Editing a minibinder against a nuclear transport factor 2 family protein

A phenylalanine sits on a strand of the target, a nuclear transport factor 2 family protein from Actinomycetes, with valine and leucine side chains nearby. A 66-residue minibinder lays its second helix across this nonpolar patch. The structures and binding changes described here are all predicted, and none has been measured.

Target: MSTDDIATRYVALWNEAEPTARRTRIEELFAVDGMQVLVDPPAEARKAAAELAIPAPPLGVHGYDALDRRVTRAYEMFLASGEYVFAAAGPAVELPANTVGVAWTMNRRDDGTPQGGGFDLLALDADGRIVSDHQFIEGSR

Starting binder: SMEAQVEDFIRRLAASPGRQVLDLPVKNPDSASERSVVRFLRYKYPELKDVRIELDKKAGVLRFTR

Predicted structure:
Amino acid sequence: MSTDDIATRYVALWNEAEPTARRTRIEELFAVDGMQVLVDPPAEARKAAAELAIPAPPLGVHGYDALDRRVTRAYEMFLASGEYVFAAAGPAVELPANTVGVAWTMNRRDDGTPQGGGFDLLALDADGRIVSDHQFIEGSR
Amino acid sequence: SMEAQVEDFIRRLAASPGRQVLDLPVKNPDSASERSVVRFLRYKYPELKDVRIELDKKAGVLRFTR
């Protein structure tokens, strides 16, 4: 699977509206013990983690069930209205440690105007599956 | 490979007190967040904690300097 293929499929996961298809995409993209962590998460996410006595940054999830909940929550929070869509913000970046960098934006559907964005570092295993996803959301600094 | 070049640089850091430089070519540098890449690389390679890491987007390289 090429670097650009993984970036395209990664963004497609976050845009997937159908819960069963979403879970299938997670299992195809992530290693079984794969994880995602939000590095320097937005203030709302840090506050929620503190209220649950979870360490603030990084706010991480591990394994398919937790990944599914994370992606589902993001879809419901940002995309379910139909107003927005995630998109790749340029070609993927190849990095050391078998890692792919994916820049992305959240765009208005009606005119394509970016409303937010981020950069994810996807470390891959030998089979090309995501072992760790370090997500940096822009505008949360 | 990029991994091999970084590992060789780390070996050079351990073997030599002098200035060490690695210019690692990167495709699509304009897509990358320097802050994010640097923080990730130091997470993956703790040996780089005292190494200056810069993304030179015009030259298309990650530059490691100690």
């Amino acid at each position: 699977m090429s670097t650009d293929d993984i970036a395209t499929r990664y963004v497609a996961l976050w845009n997937e509206a159908e819960p069963t298809a979403r879970r299938t995409r997670i299992e195809e993209l992530f290693a079984v013990d794969g994880m995602q962590v939000l590095v320097d998460p937005p203030a709302e996410a840090r506050k929620a983690a503190a209220e649950l006595a979870i360490p603030a940054p990084p706010l991480g999830v591990h394994g398919y069930d937790a990944l599914d909940r994370r992606v589902t929550r993001a879809y419901e929070m940002f995309l379910a209205s139909g107003e927005y869509v995630f998109a790749a913000a340029g070609p993927a970046v190849e990095l050391p440690a078998n890692t792919v960098g994916v820049a992305w934006t959240m765009n208005r559907r009606d005119d394509g105007t970016p409303q937010g964005g981020g950069f994810d570092l996807l470390a891959l295993d030998a089979d090309g599956r995501i072992v760790s996803d370090h997500q940096f959301i822009e505008g949360s600094r | 490979s990029m991994e091999a070049q970084v590992e060789d640089f780390i070996r050079r850091l351990a073997a030599s007190p002098g200035r060490q430089v690695l210019d690692l070519p990167v495709k699509n540098p304009d897509s990358a967040s320097e802050r994010s890449v640097v923080r990730f690389l130091r997470y993956k390679y703790p040996e780089l904690k005292d190494v200056r890491i810069e993304l030179d987007k015009k030259a298309g390289v990650l530059r490691f300097t100690r």

That phenylalanine is Phe119, and the binder meets it with Ala32, Ser33, Ser36 and Val37. Farther along the helix, Phe40 rests against target Thr99, Leu121 and His134. The loop before the helix reaches target Pro91 and Ala92, while the binder's first helix lies near target Pro96. Each mutant is compared with the baseline, the best design so far, which to begin with is the starting binder.

The first mutant combines E3Y and S31D, and computed binding goes down sharply. In the baseline, binder Glu3 touches target Ala97, and binder Ser31 hydrogen-bonds to the backbone of target Pro91. The mutant cannot be placed reliably on the target, and neither edit can be blamed alone.

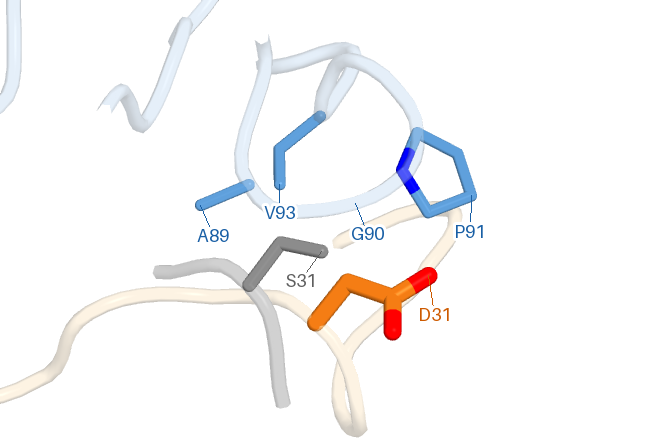
S31D is shown near target Pro91 and Val93, with the old side chain gray, the new one orange and target residues blue. In every panel, a dashed line is a polar contact in that particular model; the text counts only contacts that most of the models share.

With A32L, predicted binding is reduced. Binder Ala32 fits against target Val93 and Phe119, whereas the leucine version has no dependable pose. Leucine suits nonpolar neighbors chemically, so its extra bulk is the likelier problem.

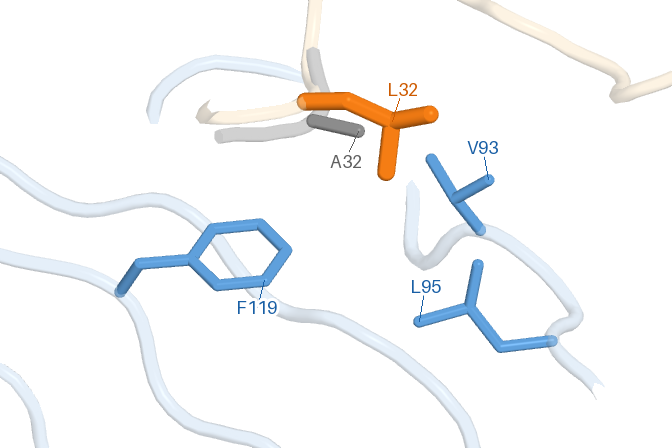
A32L is shown with target Val93, Leu95 and Phe119.

E47S leaves predicted binding essentially unchanged. Neither side chain at this binder loop position keeps contact with the target, and the loss of binder Glu3's contact with target Ala97 has no evident cost. The edit is not kept.

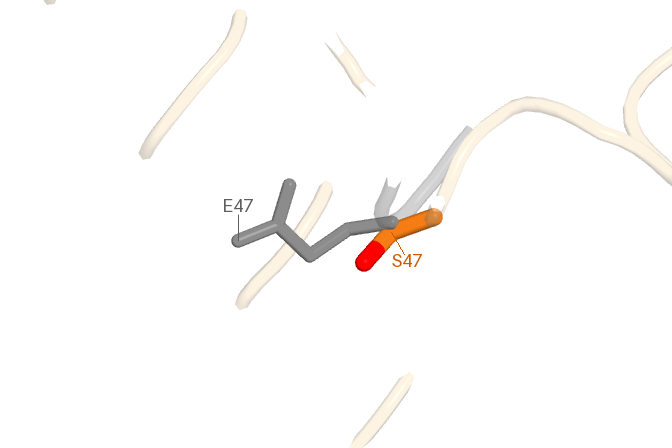
E47S is shown with no target residue close enough to draw.

The mutant carrying M2F and S31A is expected to be a weaker binder. Met2, in the binder's first helix, lies against target Glu94, Leu95 and Pro96, and alanine at position 31 lacks the hydroxyl of serine. The new contacts are uncertain, and the effects of the two edits cannot be separated.

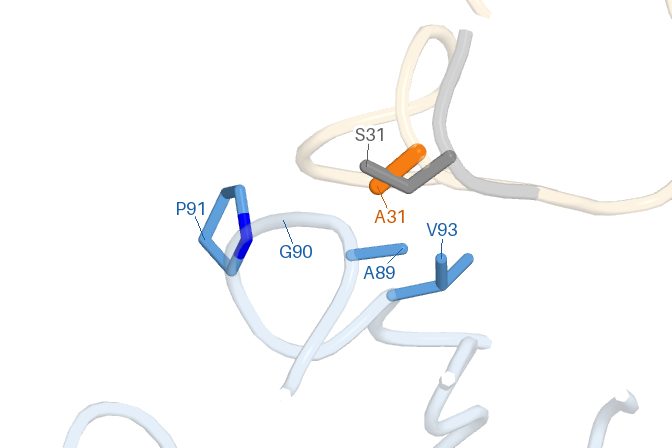
S31A is shown with target Ala89, Gly90, Pro91 and Val93.

After D8E, computed binding stays about level. The edit lengthens an acidic side chain in the first helix, and neither form engages the target steadily. Binder Leu24 loses touch with target Pro96, and the baseline stays as it is.

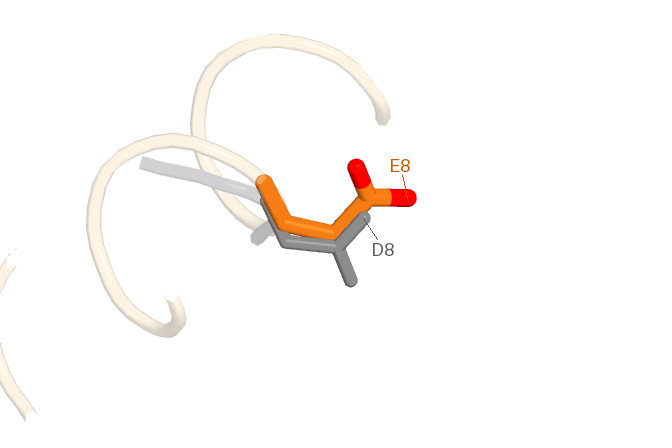
D8E is shown without target residues, as none is near enough.

S31G also leaves predicted binding about the same. The hydrogen bond to target Pro91 disappears, and glycine only grazes target Ala89, Ala103 and Phe119. Binder Arg35 loses its salt bridge to target Asp40, and binder Phe40 its contact with target His134. These interactions appear dispensable here, but the edit brings no gain and is dropped.

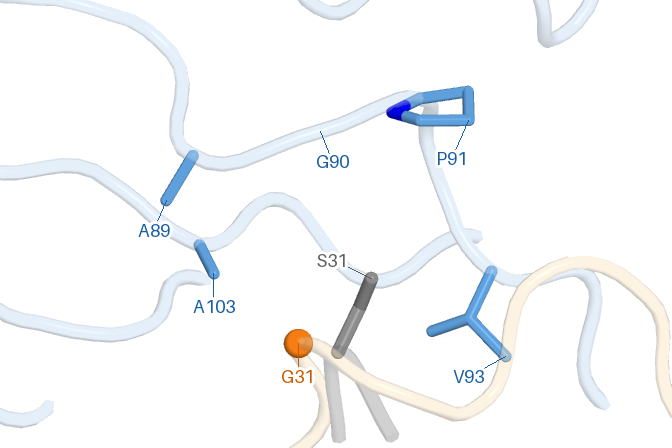
S31G is shown near target Ala89, Pro91 and Ala103.

With V37F, computed binding goes down. Binder Val37 sits against target Leu95 and Phe119, and the mutant has no clear placement. As at position 32, a larger side chain may crowd a helix already close to the target.

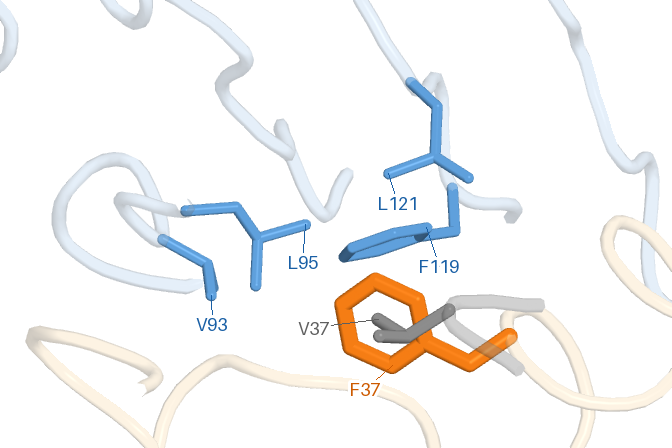
V37F is shown with target Val93, Leu95, Phe119 and Leu121.

S33M greatly reduces predicted binding. The small binder Ser33 lies directly against target Phe119, and with methionine no trustworthy complex emerges. There is probably too little room for a long side chain.

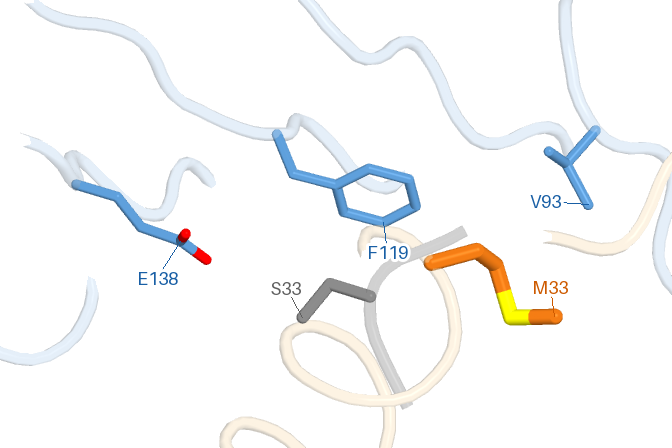
S33M is shown with target Val93, Phe119 and Glu138.

Pairing N28F with S33I is expected to give a much weaker binder. In the binder's loop, Asn28 touches target Pro91 and hydrogen-bonds to the backbone of target Ala92. This mutant removes that amide while adding bulk beside target Phe119, and its position is unresolved. Either edit could be responsible.

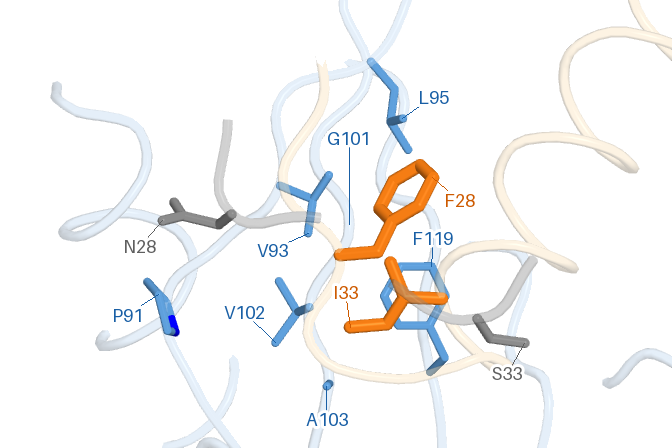
N28F and S33I are laid onto the earlier design's pose, near target Pro91, Val93 and Phe119.

With P29M and S31Y together, predicted binding is improved. Binder Pro29 has no steady contact, but Met29 reaches target Val93 and Leu95, nonpolar partners that suit its flexible side chain. Tyr31 gives up serine's hydrogen bond and finds no lasting partner.

The binder also shifts. Its Val26 now meets target Leu95, and its Lys27 lies against target Glu94 with a backbone-to-backbone hydrogen bond, the kind that joins strands. Meanwhile its Met2, Glu3 and Val6 let go of target Glu94, Ala97 and Pro96, respectively. Closer engagement of the loop plausibly explains the gain, though neither edit is tested alone. Both enter the baseline.

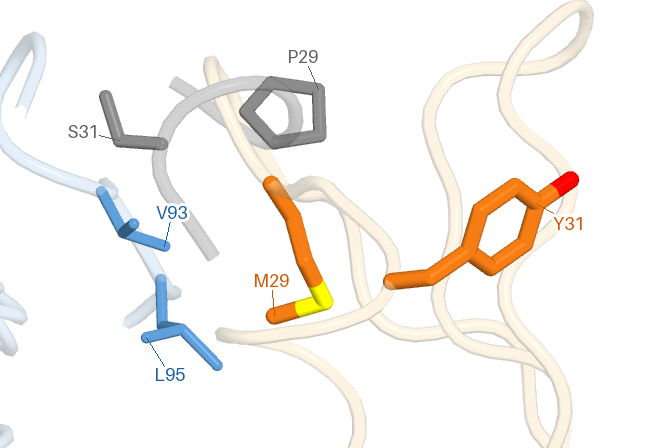
P29M and S31Y are shown with target Val93 and Leu95, the old binder laid onto the new pose.

R39Q makes no appreciable difference to computed binding. Binder Arg39 contacts target Phe136 and forms a salt bridge with target Asp40, but it also sits near the positive target Arg141. Glutamine keeps only the Phe136 contact, so losing an attraction and a repulsion together may roughly cancel. Arginine stays.

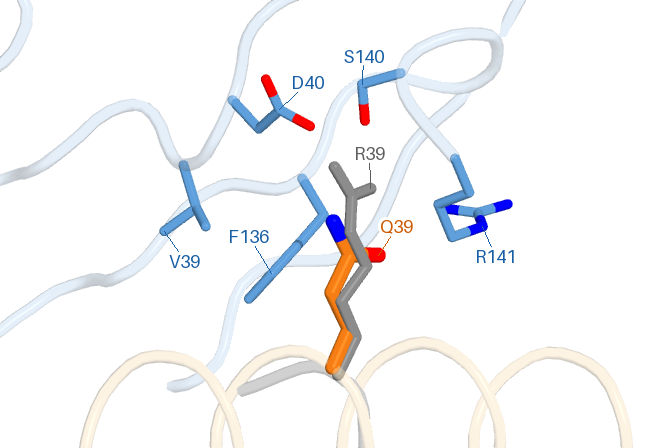
R39Q is shown near target Asp40, Phe136 and Arg141.

After F40P, computed binding goes down steeply. Binder Phe40 covers target Leu121, His134 and Phe136 in the baseline, and the mutant lacks a convincing pose. Proline both removes the aromatic ring and tends to break helices, so lost packing and a distorted backbone may each contribute.

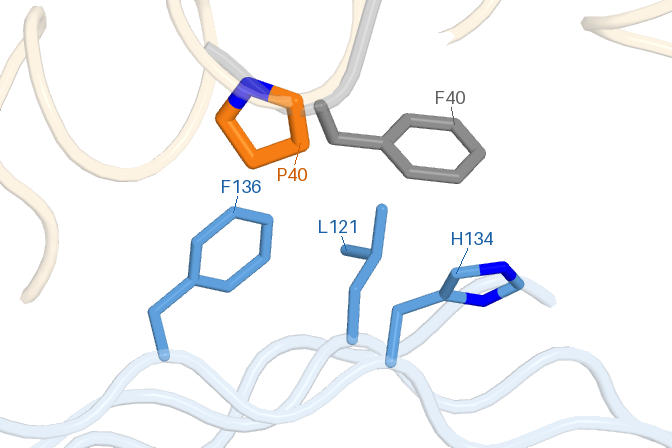
F40P is laid onto the earlier design's pose beside target Leu121, His134 and Phe136.

The S36Y mutant is expected to be a stronger binder. Binder Ser36 touches only target Phe119, while tyrosine spans target Phe119 and Phe136 and hydrogen-bonds to target Glu138. This helix position appears to have room for a ring, which suits the aromatic neighbors and carries a hydroxyl that can pair with an acid. The edit joins the baseline.

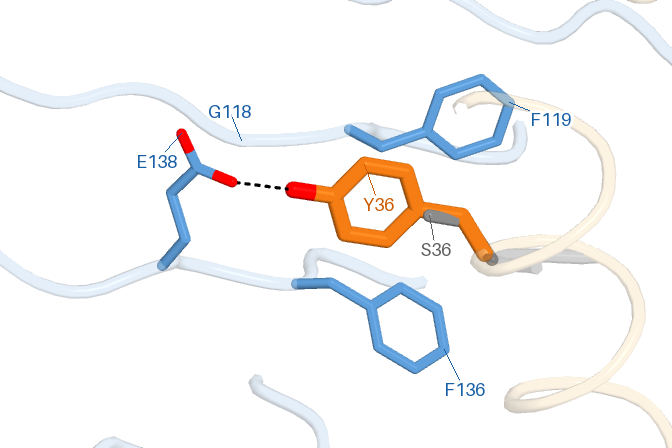
S36Y is shown with target Gly118, Phe119, Phe136 and Glu138.

With L24V, predicted binding is effectively unchanged. Either side chain on this binder strand contacts target Pro96. Binder Pro25 gains contact with that proline, while binder Met29 and Val37 lose target Leu95, perhaps an even trade. Leucine is retained.

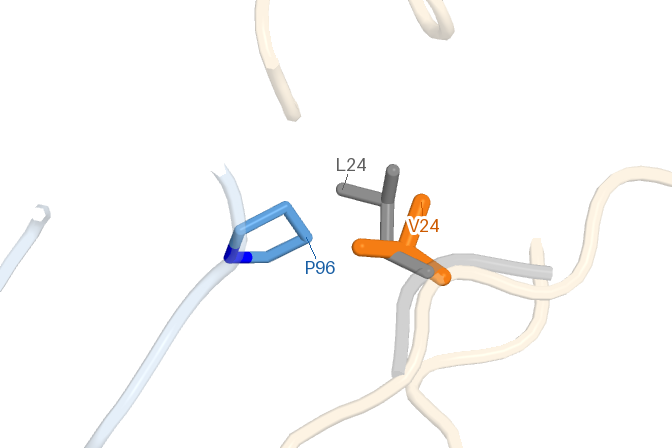
L24V is shown beside target Pro96.

N28I sends computed binding far down, and the mutant's contacts cannot be established. Isoleucine has no side-chain amide to offer the backbone of target Ala92, and its branched shape may also sit poorly in the binder's loop beside target Pro91.

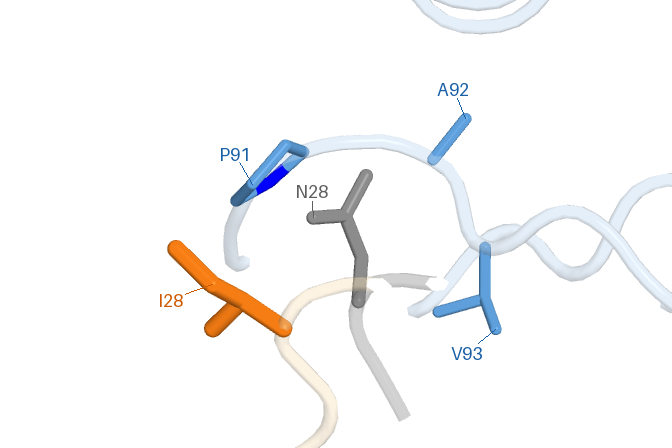
N28I is shown with target Pro91, Ala92 and Val93.

For V26L, predicted binding is greatly reduced. Both residues in this binder loop touch target Leu95. Binder Met2 loses its own contact with Leu95, and binder Pro25 gains one with target Pro96. These modest changes do not explain so large a drop.

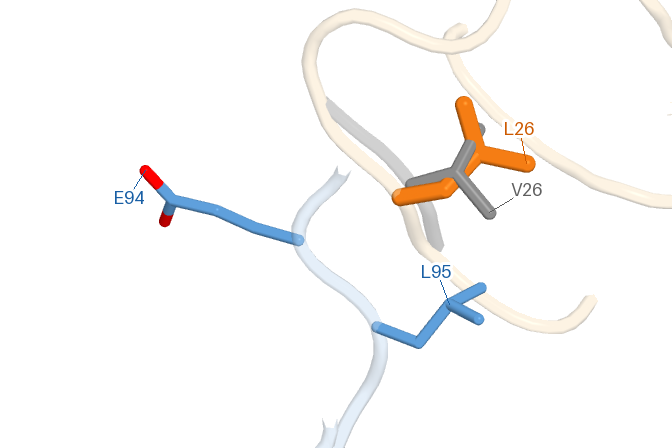
V26L is shown with target Glu94 and Leu95.

Y43M leaves computed binding roughly where it is. Both side chains, late in the binder's second helix, rest on target Val39, suggesting that this contact needs neither ring nor hydroxyl. The baseline keeps tyrosine.

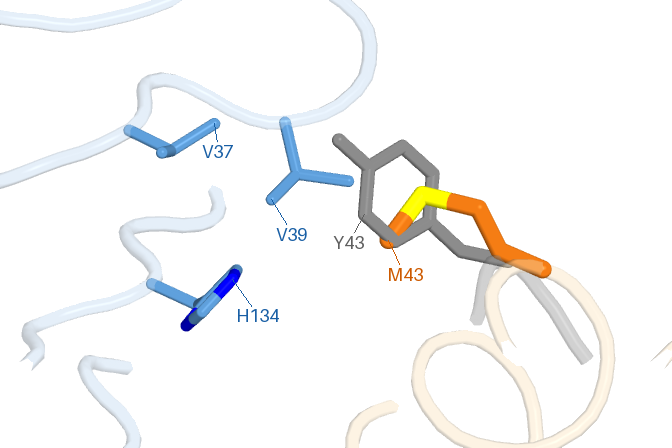
Y43M is shown with target Val37, Val39 and His134.

The N28L mutant is expected to be a far weaker binder, and it has no well-defined position on the target. Leucine is close to asparagine in size and shape but is nonpolar. Every replacement tried at this binder position lacks the amide, which points to the hydrogen bond with target Ala92, although an effect on loop shape is also possible.

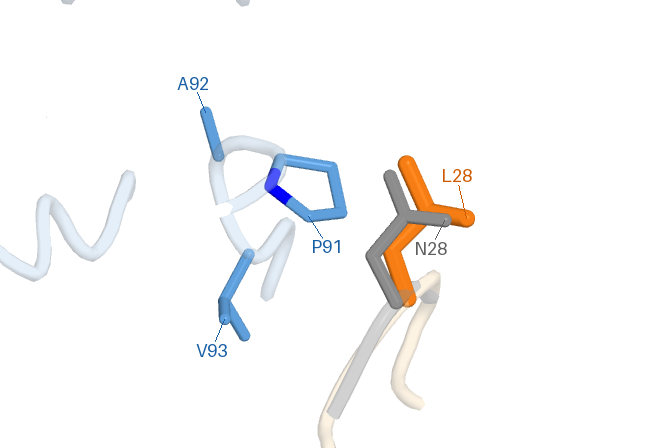
N28L is shown with target Pro91, Ala92 and Val93.

With Q5I, computed binding goes up. Both glutamine and isoleucine, in the binder's first helix, only brush target Pro96, but binder Met2 gains contact with target Thr99. The contacts at position 5 do not explain the gain, which may come indirectly from how the helix settles. The edit is carried forward.

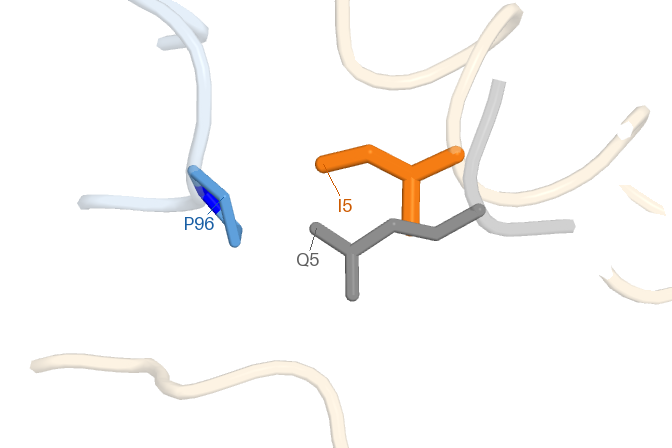
Q5I is shown beside target Pro96.

The best design overall carries Q5I, P29M, S31Y and S36Y. Its predicted binding is greatly improved over the start, and its interface is modelled with confidence.

Final binder: SMEAIVEDFIRRLAASPGRQVLDLPVKNMDYASERYVVRFLRYKYPELKDVRIELDKKAGVLRFTR

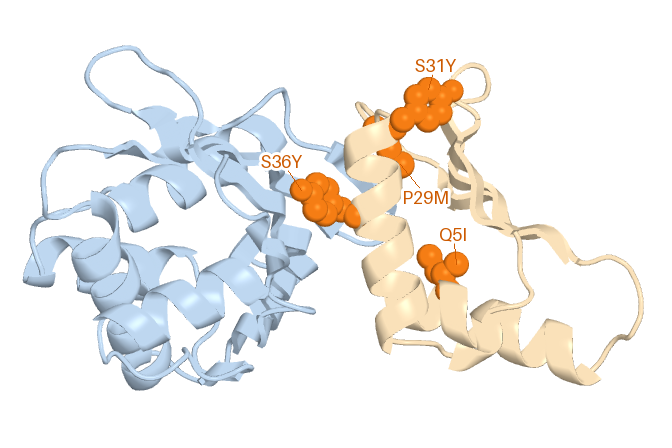
The whole final complex is shown with the target pale blue, the binder pale orange and side chains that differ from the start as orange spheres.

The predictions favor a binder whose loop follows the target from Pro91 to Leu95. Binder Asn28 bonds to the backbone of target Ala92, the backbone of binder Lys27 pairs with target Glu94, and binder Val26 and Met29 provide nonpolar cover for target Leu95. Met29 is supported only in combination with Tyr31. Alongside the loop, binder Met2 meets target Leu95 and Thr99, either leucine or valine at position 24 serves against target Pro96, and isoleucine is preferred to glutamine at position 5.

On the binder's second helix, the predictions favor compact residues at 32, 33 and 37 near target Phe119, and aromatic ones at 36 and 40 reaching target Phe136. In the final model, Tyr36 lies against target Glu138, and binder Arg39 forms a salt bridge with that acid. Positions 31, 39 and 43 each tolerate an alternative in the baselines where they are tried. The changes to avoid are extra bulk at 32, 33 or 37, proline at 40, leucine at 26, and a nonpolar replacement for Asn28.